Interviewer: A tryptophan sits on a strand of our target, the Janthinobacterium immunity protein Imm1. The target's sequence is: MRMELNLHGEPHVMDSLLALEQALTEARALAQCELWLTLATDAEQGPALCMLRNGGNAWLMYLSGQDDLSFHSLGDEEADGVCSYLLANGQVDEYPEAWCVEVEQCQRACIAFFRSGGARPAGIAWEAD

The starting minibinder, 63 residues long, is: SEIERIGREVFEENPGDSGYKLRLALADRRKEAKERGDEELAELVRQALPFLRAILEADQARR

A model of the two together, with the target as the first chain:
Amino acid sequence: MRMELNLHGEPHVMDSLLALEQALTEARALAQCELWLTLATDAEQGPALCMLRNGGNAWLMYLSGQDDLSFHSLGDEEADGVCSYLLANGQVDEYPEAWCVEVEQCQRACIAFFRSGGARPAGIAWEAD
Amino acid sequence: SEIERIGREVFEENPGDSGYKLRLALADRRKEAKERGDEELAELVRQALPFLRAILEADQARR
Repeated sequence: MRMELNLHGEPHVMDSLLALEQALTEARALAQCELWLTLATDAEQGPALCMLRNGGNAWLMYLSGQDDLSFHSLGDEEADGVCSYLLANGQVDEYPEAWCVEVEQCQRACIAFFRSGGARPAGIAWEAD
Repeated sequence: SEIERIGREVFEENPGDSGYKLRLALADRRKEAKERGDEELAELVRQALPFLRAILEADQARR
């Protein structure tokens, strides 16, 4: 399976699970990052998975592709705060703390997305946007 | 077109917002339309969503 991974604005080609695991390790070393996974052959219209991470806070957005329906992750739905995230373009956004899941879950979701060829990862609670 | 007008309205209502925030704003418009039974508007808003994906990609490409 070939995918493209964009790590905070820098593109990488993912042609193996090992390459993905190495990129996820690099992403973890950054204090904050925006990470996108897309299919190498259909990066603009196919499914996509995005992780926004600031330290130990991370959430996922899944784009289904053709109709571009999107979903966000859900963690502790009773949390009522916000977390800040640095985007690759330098903007800072705030998103609900309730959307955060553990960083290790996000990494497993990235692996599941890669292995499935773009399916919405199991093991994450999703809510439609 | 109506699709372009809706996308432009959301963009003008949220100046400086990221593509993520703009997508969420469109999703809210669609949800509101569905809740009040306006299926025509809900479908128009759904059709505007791919417009925002192109904005996100163009913004990333500037780097």

What are the verdicts based on?

Designer: Both the structures and the binding outcomes drawn from them are computed, not measured.

Interviewer: Does Y to P at position 20, in the binder's second helix, leave binding intact?

Designer: No, it impairs predicted binding, so the start remains the current lead. Neither version docks reliably, so contacts can't explain it, though proline may disturb the helix.

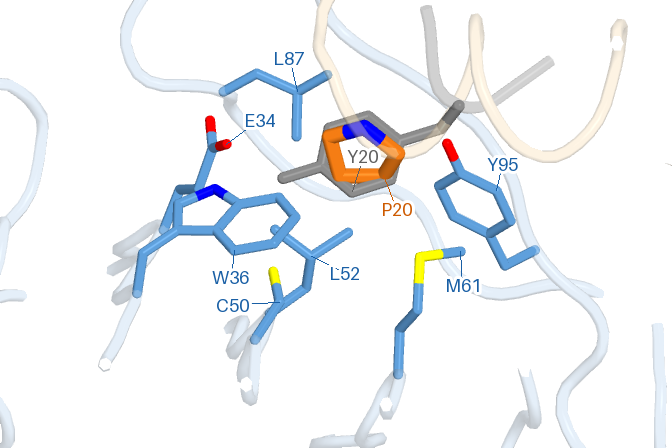
Y to P at position 20, old side chain gray and new orange, with target E34, W36, M61 and Y95 in blue. Each close-up shows one of several predicted models, with close polar atoms joined by dashes; the text follows the consensus of the predictions, so the two can differ.

Interviewer: Is binding better or worse with D to Y at position 17, in a loop?

Designer: Better, as modelled, and this becomes the current lead. The binder now settles into a definite position, but its Y17 only grazes target Q91. Removing a negative charge may help against this acidic site.

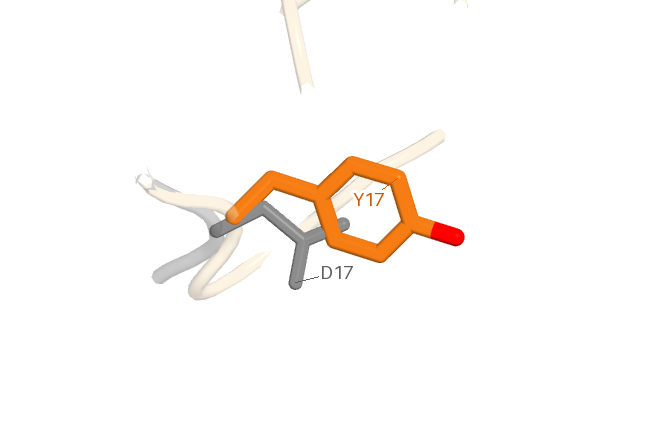
D to Y at position 17, with no target residue close enough to draw.

Interviewer: Does E to P at position 2 improve on the current lead?

Designer: No, predicted binding declines sharply. Binder E2 has no lasting target contact, yet the docking becomes uncertain. Proline might alter the first helix, but the contacts offer no explanation.

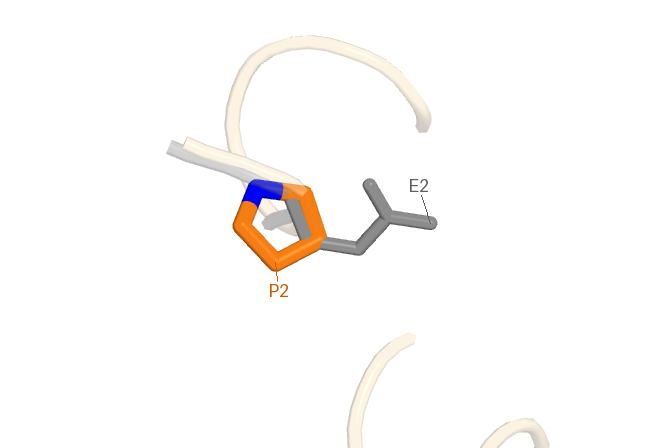
E to P at position 2, overlaid on the earlier pose, with no target residue nearby.

Interviewer: Good or bad for binding: Y to I at position 20 with L to Y at position 56?

Designer: Very good, by prediction, and both carry forward. Binder Y20 hydrogen-bonds to target E34 and W36. Isoleucine gives up those bonds but keeps against target W36, L52, M61 and Y95, while binder L24 gains target M61. In the third helix, Y56 hydrogen-bonds to target N89, where leucine has no steady partner. A compact side chain may suit the hydrophobic patch better, but neither replacement is tested alone.

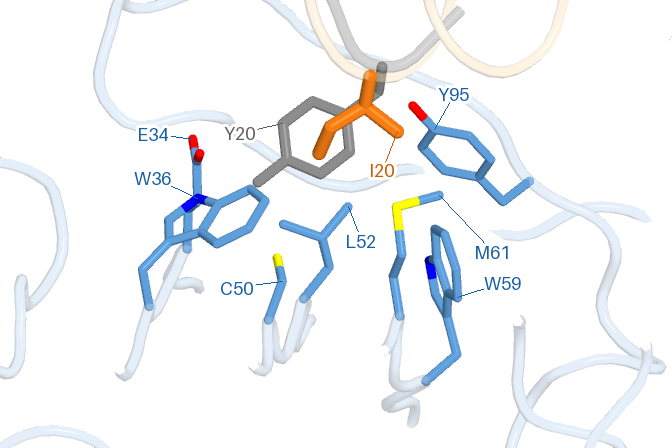
Y to I at position 20, with target E34, W36, L52, M61 and Y95.

Interviewer: Claim: K to F at position 31 beats the current lead. Agree or disagree?

Designer: Disagree; it is predicted to bind far worse. The second-helix lysine rests against target D129, whereas phenylalanine meets target V82, E94, Y95 and P96 with the binder repositioned. The ring may favor a poorer arrangement.

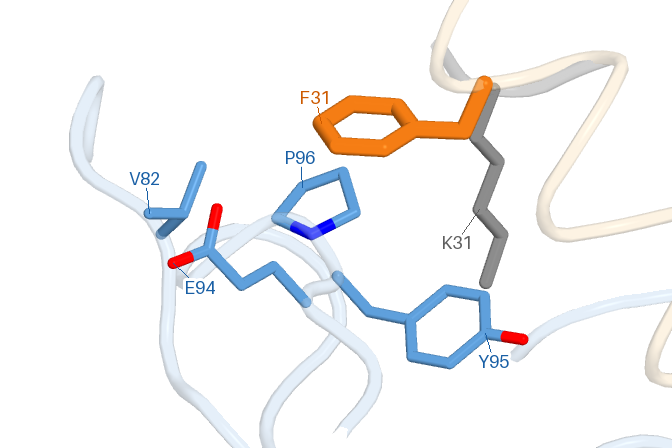
K to F at position 31, the old binder overlaid on the new pose, with target V82, E94, Y95 and P96.

Interviewer: Does binding survive I to A at position 20?

Designer: No, modelled binding is badly impaired, and no clear docking remains. Alanine is probably too small to cover target W36, L52, M61 and Y95 as isoleucine does.

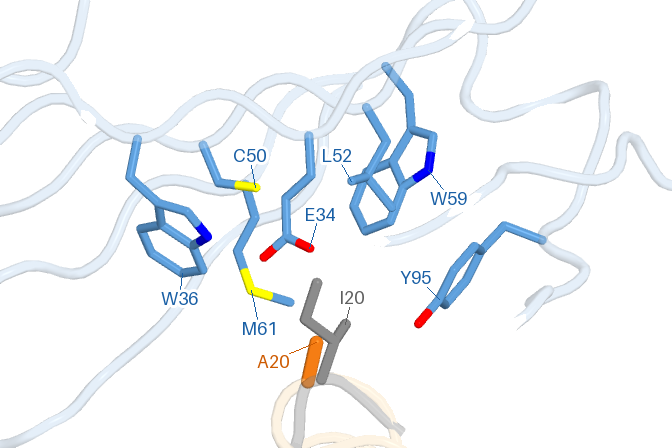
I to A at position 20, overlaid on the earlier pose, with target W36, L52, M61 and Y95.

Interviewer: Tell me whether R to V at position 30 makes binding better or worse.

Designer: Better in the prediction, so it joins the current lead. From the second helix, valine nestles against target L69, which arginine only brushes, plausibly a better nonpolar match. Binder R23 trades target M61 for a hydrogen bond to the target's Q66 backbone. Binder R46 gives up its salt bridge and hydrogen bond with target D67 and meets L69, while binder L49 reaches that aspartate.

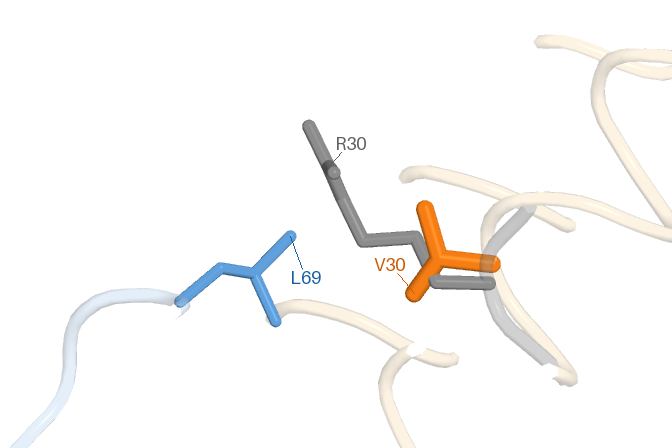
R to V at position 30, with target L69.

Interviewer: Does I to Y at position 20 with K to E at position 21 improve binding?

Designer: No, computed binding falls steeply, with no dependable placement. Binder K21 lies against target D93 and Y95 and hydrogen-bonds to the E94 backbone, so glutamate may be repelled there. Tyrosine's bulk could also contribute.

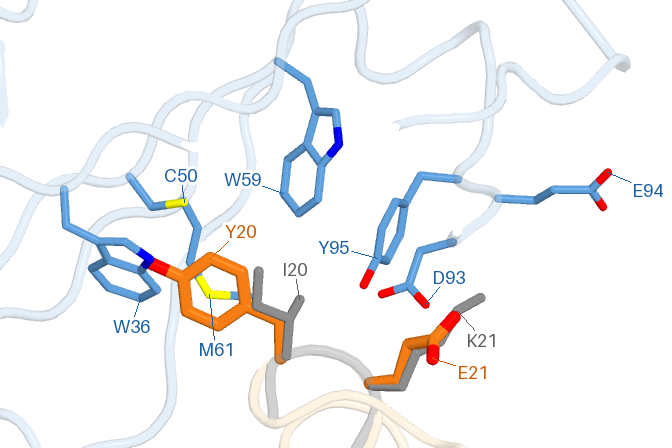
I to Y at position 20 and K to E at position 21, overlaid on the earlier pose, with target W36, D93, E94 and Y95.

Interviewer: Good or bad: K to A at position 21 with Y to W at position 56?

Designer: Very bad, as predicted. Alanine replaces lysine's contacts with a backbone hydrogen bond to target Y95, and binder I20 loses target M61. In the current lead, Y56 only skims target N89 and Q91; tryptophan skims just N89. This round can't apportion the blame.

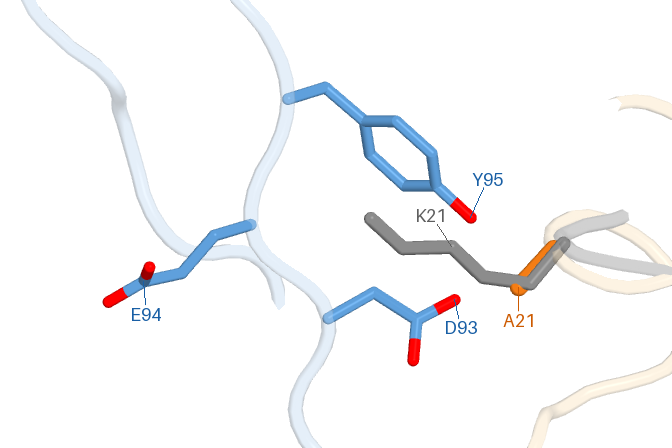
K to A at position 21, with target D93, E94 and Y95.

Interviewer: Claim: I to K at position 20 with L to F at position 24 makes a better binder. Agree?

Designer: Disagree; expected binding is far worse, and the docking is unresolved. Binder I20 now covers target W59 too, and L24 fits against target M61, Y95, W99 and D129. Burying a charge, crowding in a ring, or both could spoil that fit.

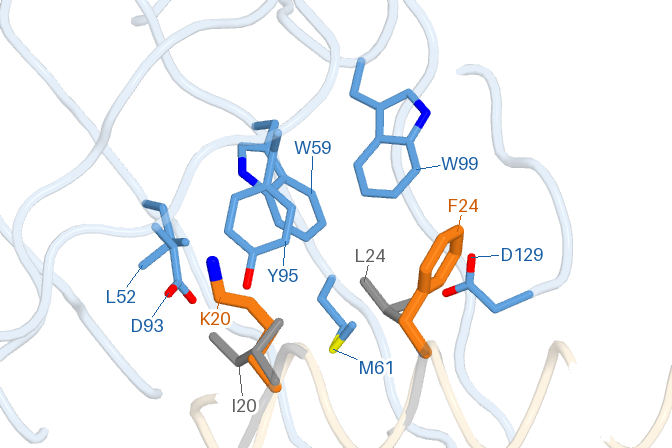
I to K at position 20 and L to F at position 24, overlaid on the earlier pose, with target W59, M61, Y95 and W99.

Interviewer: Does I to W at position 20 leave binding intact?

Designer: No, predicted binding suffers greatly. Tryptophan keeps isoleucine's partners and adds target C50 and a hydrogen bond to E34. But binder L24 loses target M61, and binder R53 loses its bond to the target's E44 backbone. The large ring may push other binder residues out of place.

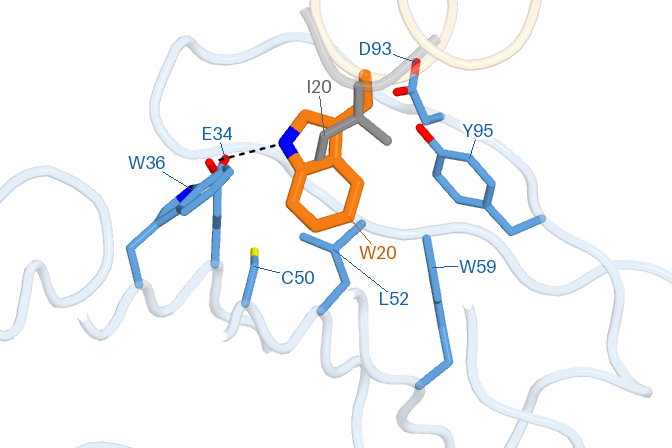
I to W at position 20, with target E34, W36, C50, L52, W59 and Y95.

Interviewer: Better or worse with R to L at position 46, in the third helix?

Designer: Neither; modelled binding is about equal, and arginine stays. Both side chains lean on target L69, so the charge seems dispensable. Binder K31 loses target D129 without evident cost.

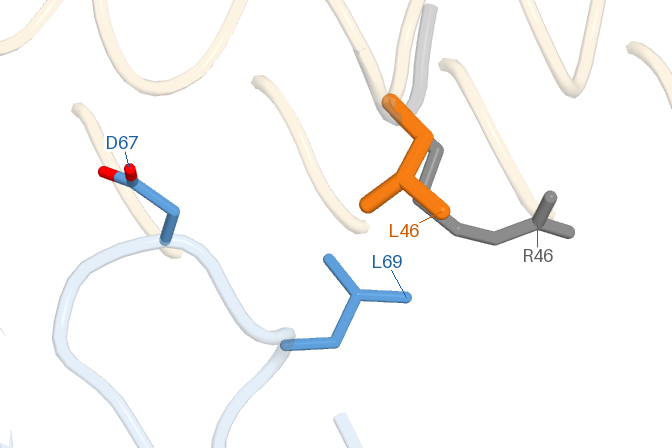
R to L at position 46, with target D67 and L69.

Interviewer: Compared with the current lead, does R to L at position 53 improve binding?

Designer: No, predicted binding declines. This third-helix arginine forms a salt bridge with target D67, lies along Q66 and hydrogen-bonds to the E44 backbone. Leucine just grazes target Q66, and losing those polar links probably accounts for the drop.

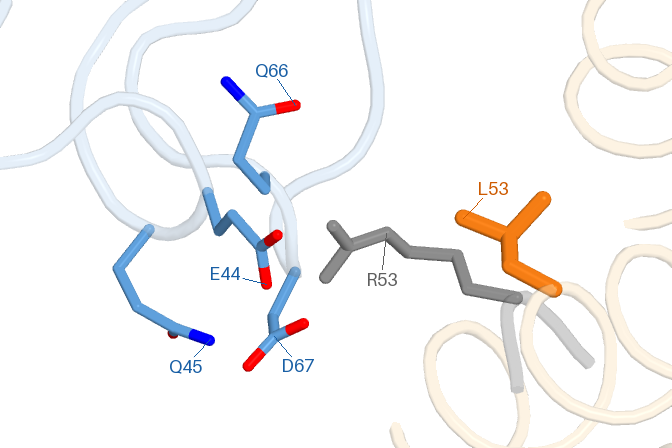
R to L at position 53, with target E44, Q45, Q66 and D67.

Interviewer: Good or bad: R to E at position 23 with R to K at position 53?

Designer: Very bad in the model. On the second helix, glutamate keeps target L63 but loses arginine's hydrogen bonds to the target's Q66 and D68 backbones. Binder K53, though still positive, finds no stable partner, and binder L49 and P50 lose target D67. Either replacement could loosen the hold on this acidic loop.

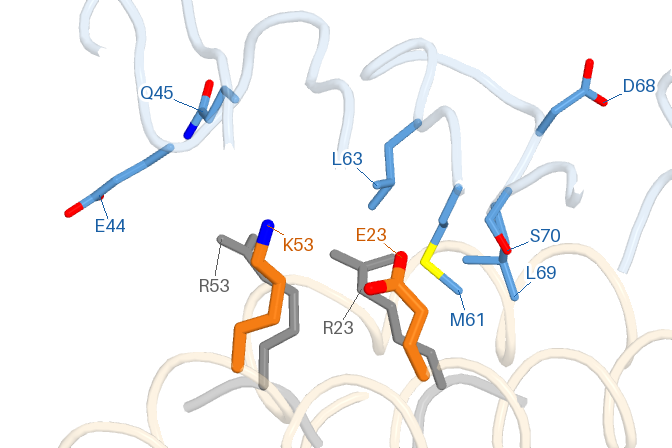
R to E at position 23 and R to K at position 53, with target E44, L63 and D68.

Interviewer: Claim: K to E at position 21 with L to R at position 24 beats the current lead. Agree?

Designer: Disagree; computed binding is far worse, with no settled docking. Glutamate would face acidic target D93, and arginine would bring charge into leucine's place by target M61, Y95 and W99. Both are plausible causes.

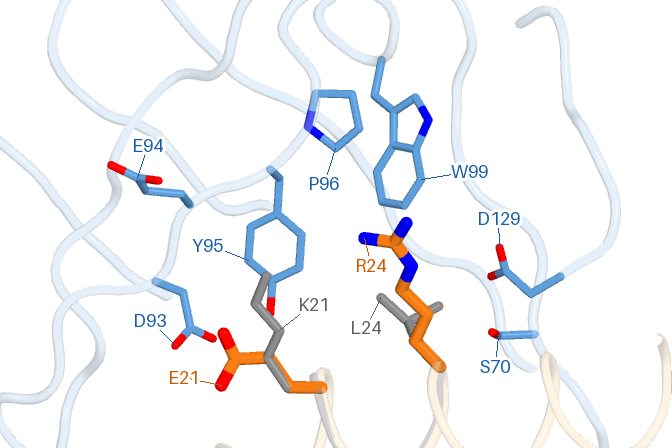
K to E at position 21 and L to R at position 24, overlaid on the earlier pose, with target D93, Y95 and W99.

Interviewer: Does Y to F at position 17 with K to A at position 21 preserve binding?

Designer: Yes, predicted binding is essentially untouched, and the current lead stays. Either ring only brushes target Q91. Alanine again swaps lysine's contacts for a backbone bond to target Y95, with binder I20 losing target M61. Since that is tolerated here, tryptophan at position 56 looks the likelier culprit in the earlier pairing.

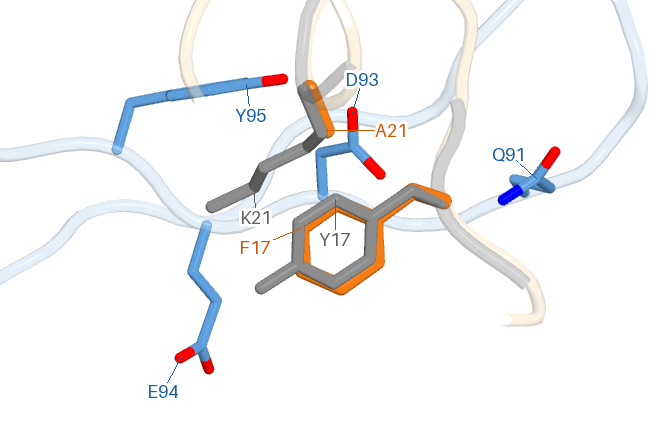
Y to F at position 17 and K to A at position 21, with target Q91, D93, E94 and Y95.

Interviewer: Better or worse: A to N at position 27 with K to Y at position 31?

Designer: Far worse, as modelled. Both original residues touch target D129; asparagine still does, but tyrosine has no consistent contact. Binder I20 loses target W59 and M61, and binder R23 its bond to target Q66, suggesting that the added bulk shifts the second helix.

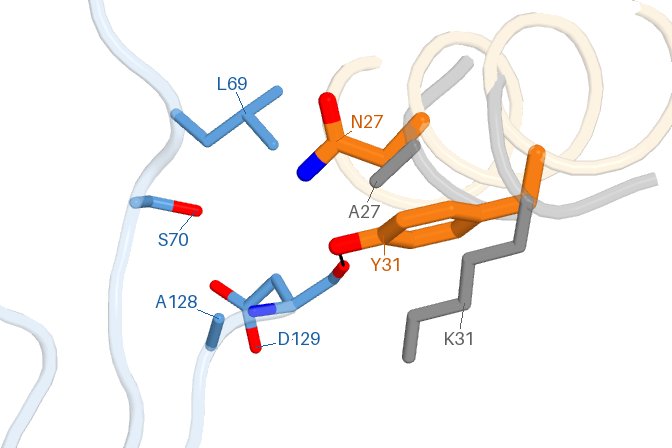
A to N at position 27 and K to Y at position 31, with target L69, S70, A128 and D129.

Interviewer: Does L to Y at position 24 improve binding?

Designer: No, expected binding drops heavily, and the binder has no reliable placement. Tyrosine is probably too bulky for leucine's space among target M61, Y95, W99 and D129.

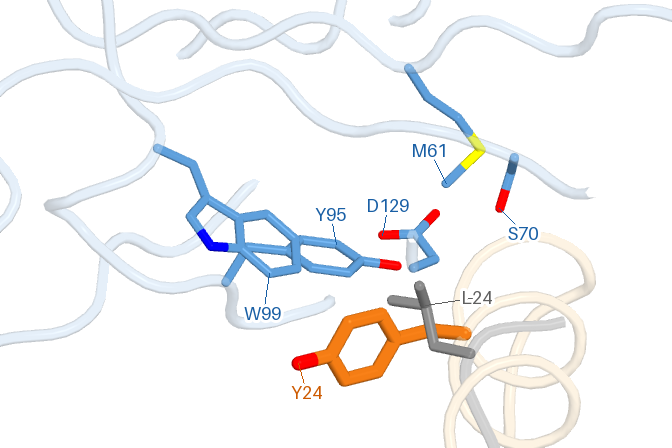
L to Y at position 24, overlaid on the earlier pose, with target M61, Y95, W99 and D129.

Interviewer: Good or bad: R to M at position 46 with Q to Y at position 60?

Designer: Bad, by prediction. Methionine keeps target L69, and the third-helix tyrosine meets target N89 more fully than glutamine does. However, binder I20 loses target W59 and binder K31 loses target D129, so a gain at the edge may cost fit elsewhere. Neither replacement is isolated.

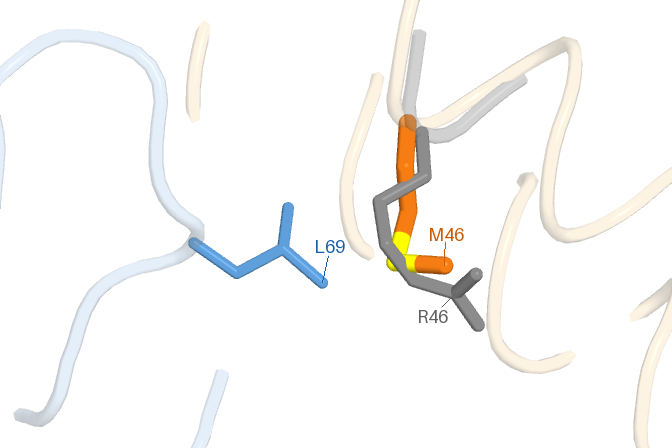
R to M at position 46, with target L69.

Interviewer: Which design comes out best overall?

Designer: The one carrying Y17, I20, V30 and Y56, predicted to bind far better than the start, with a confidently modelled interface: SEIERIGREVFEENPGYSGIKLRLALADRVKEAKERGDEELAELVRQALPFLRAIYEADQARR

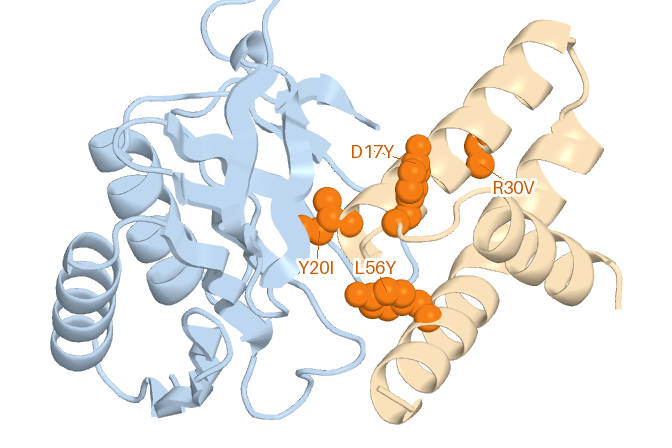
The final complex, target pale blue and binder pale orange, with side chains that differ from the start as orange spheres.

Interviewer: What does this target want from a binder?

Designer: The predictions favor medium-sized aliphatic side chains, I20 and L24, on the hydrophobic surface formed by target W36, L52, W59, M61, Y95 and W99. They favor arginine at binder position 53, and probably 23, to grip the target's acidic loop, and valine at 30 against target L69. Position 46 accepts arginine or leucine, and 17 prefers tyrosine to aspartate, with phenylalanine apparently acceptable.

They disfavor proline at 2 or 20, alanine or tryptophan at 20, and aromatic rings at 24 or 31. On the weaker evidence of paired replacements, they also argue against positive charge at 20 or 24, glutamate at 21 or 23, and tryptophan at 56.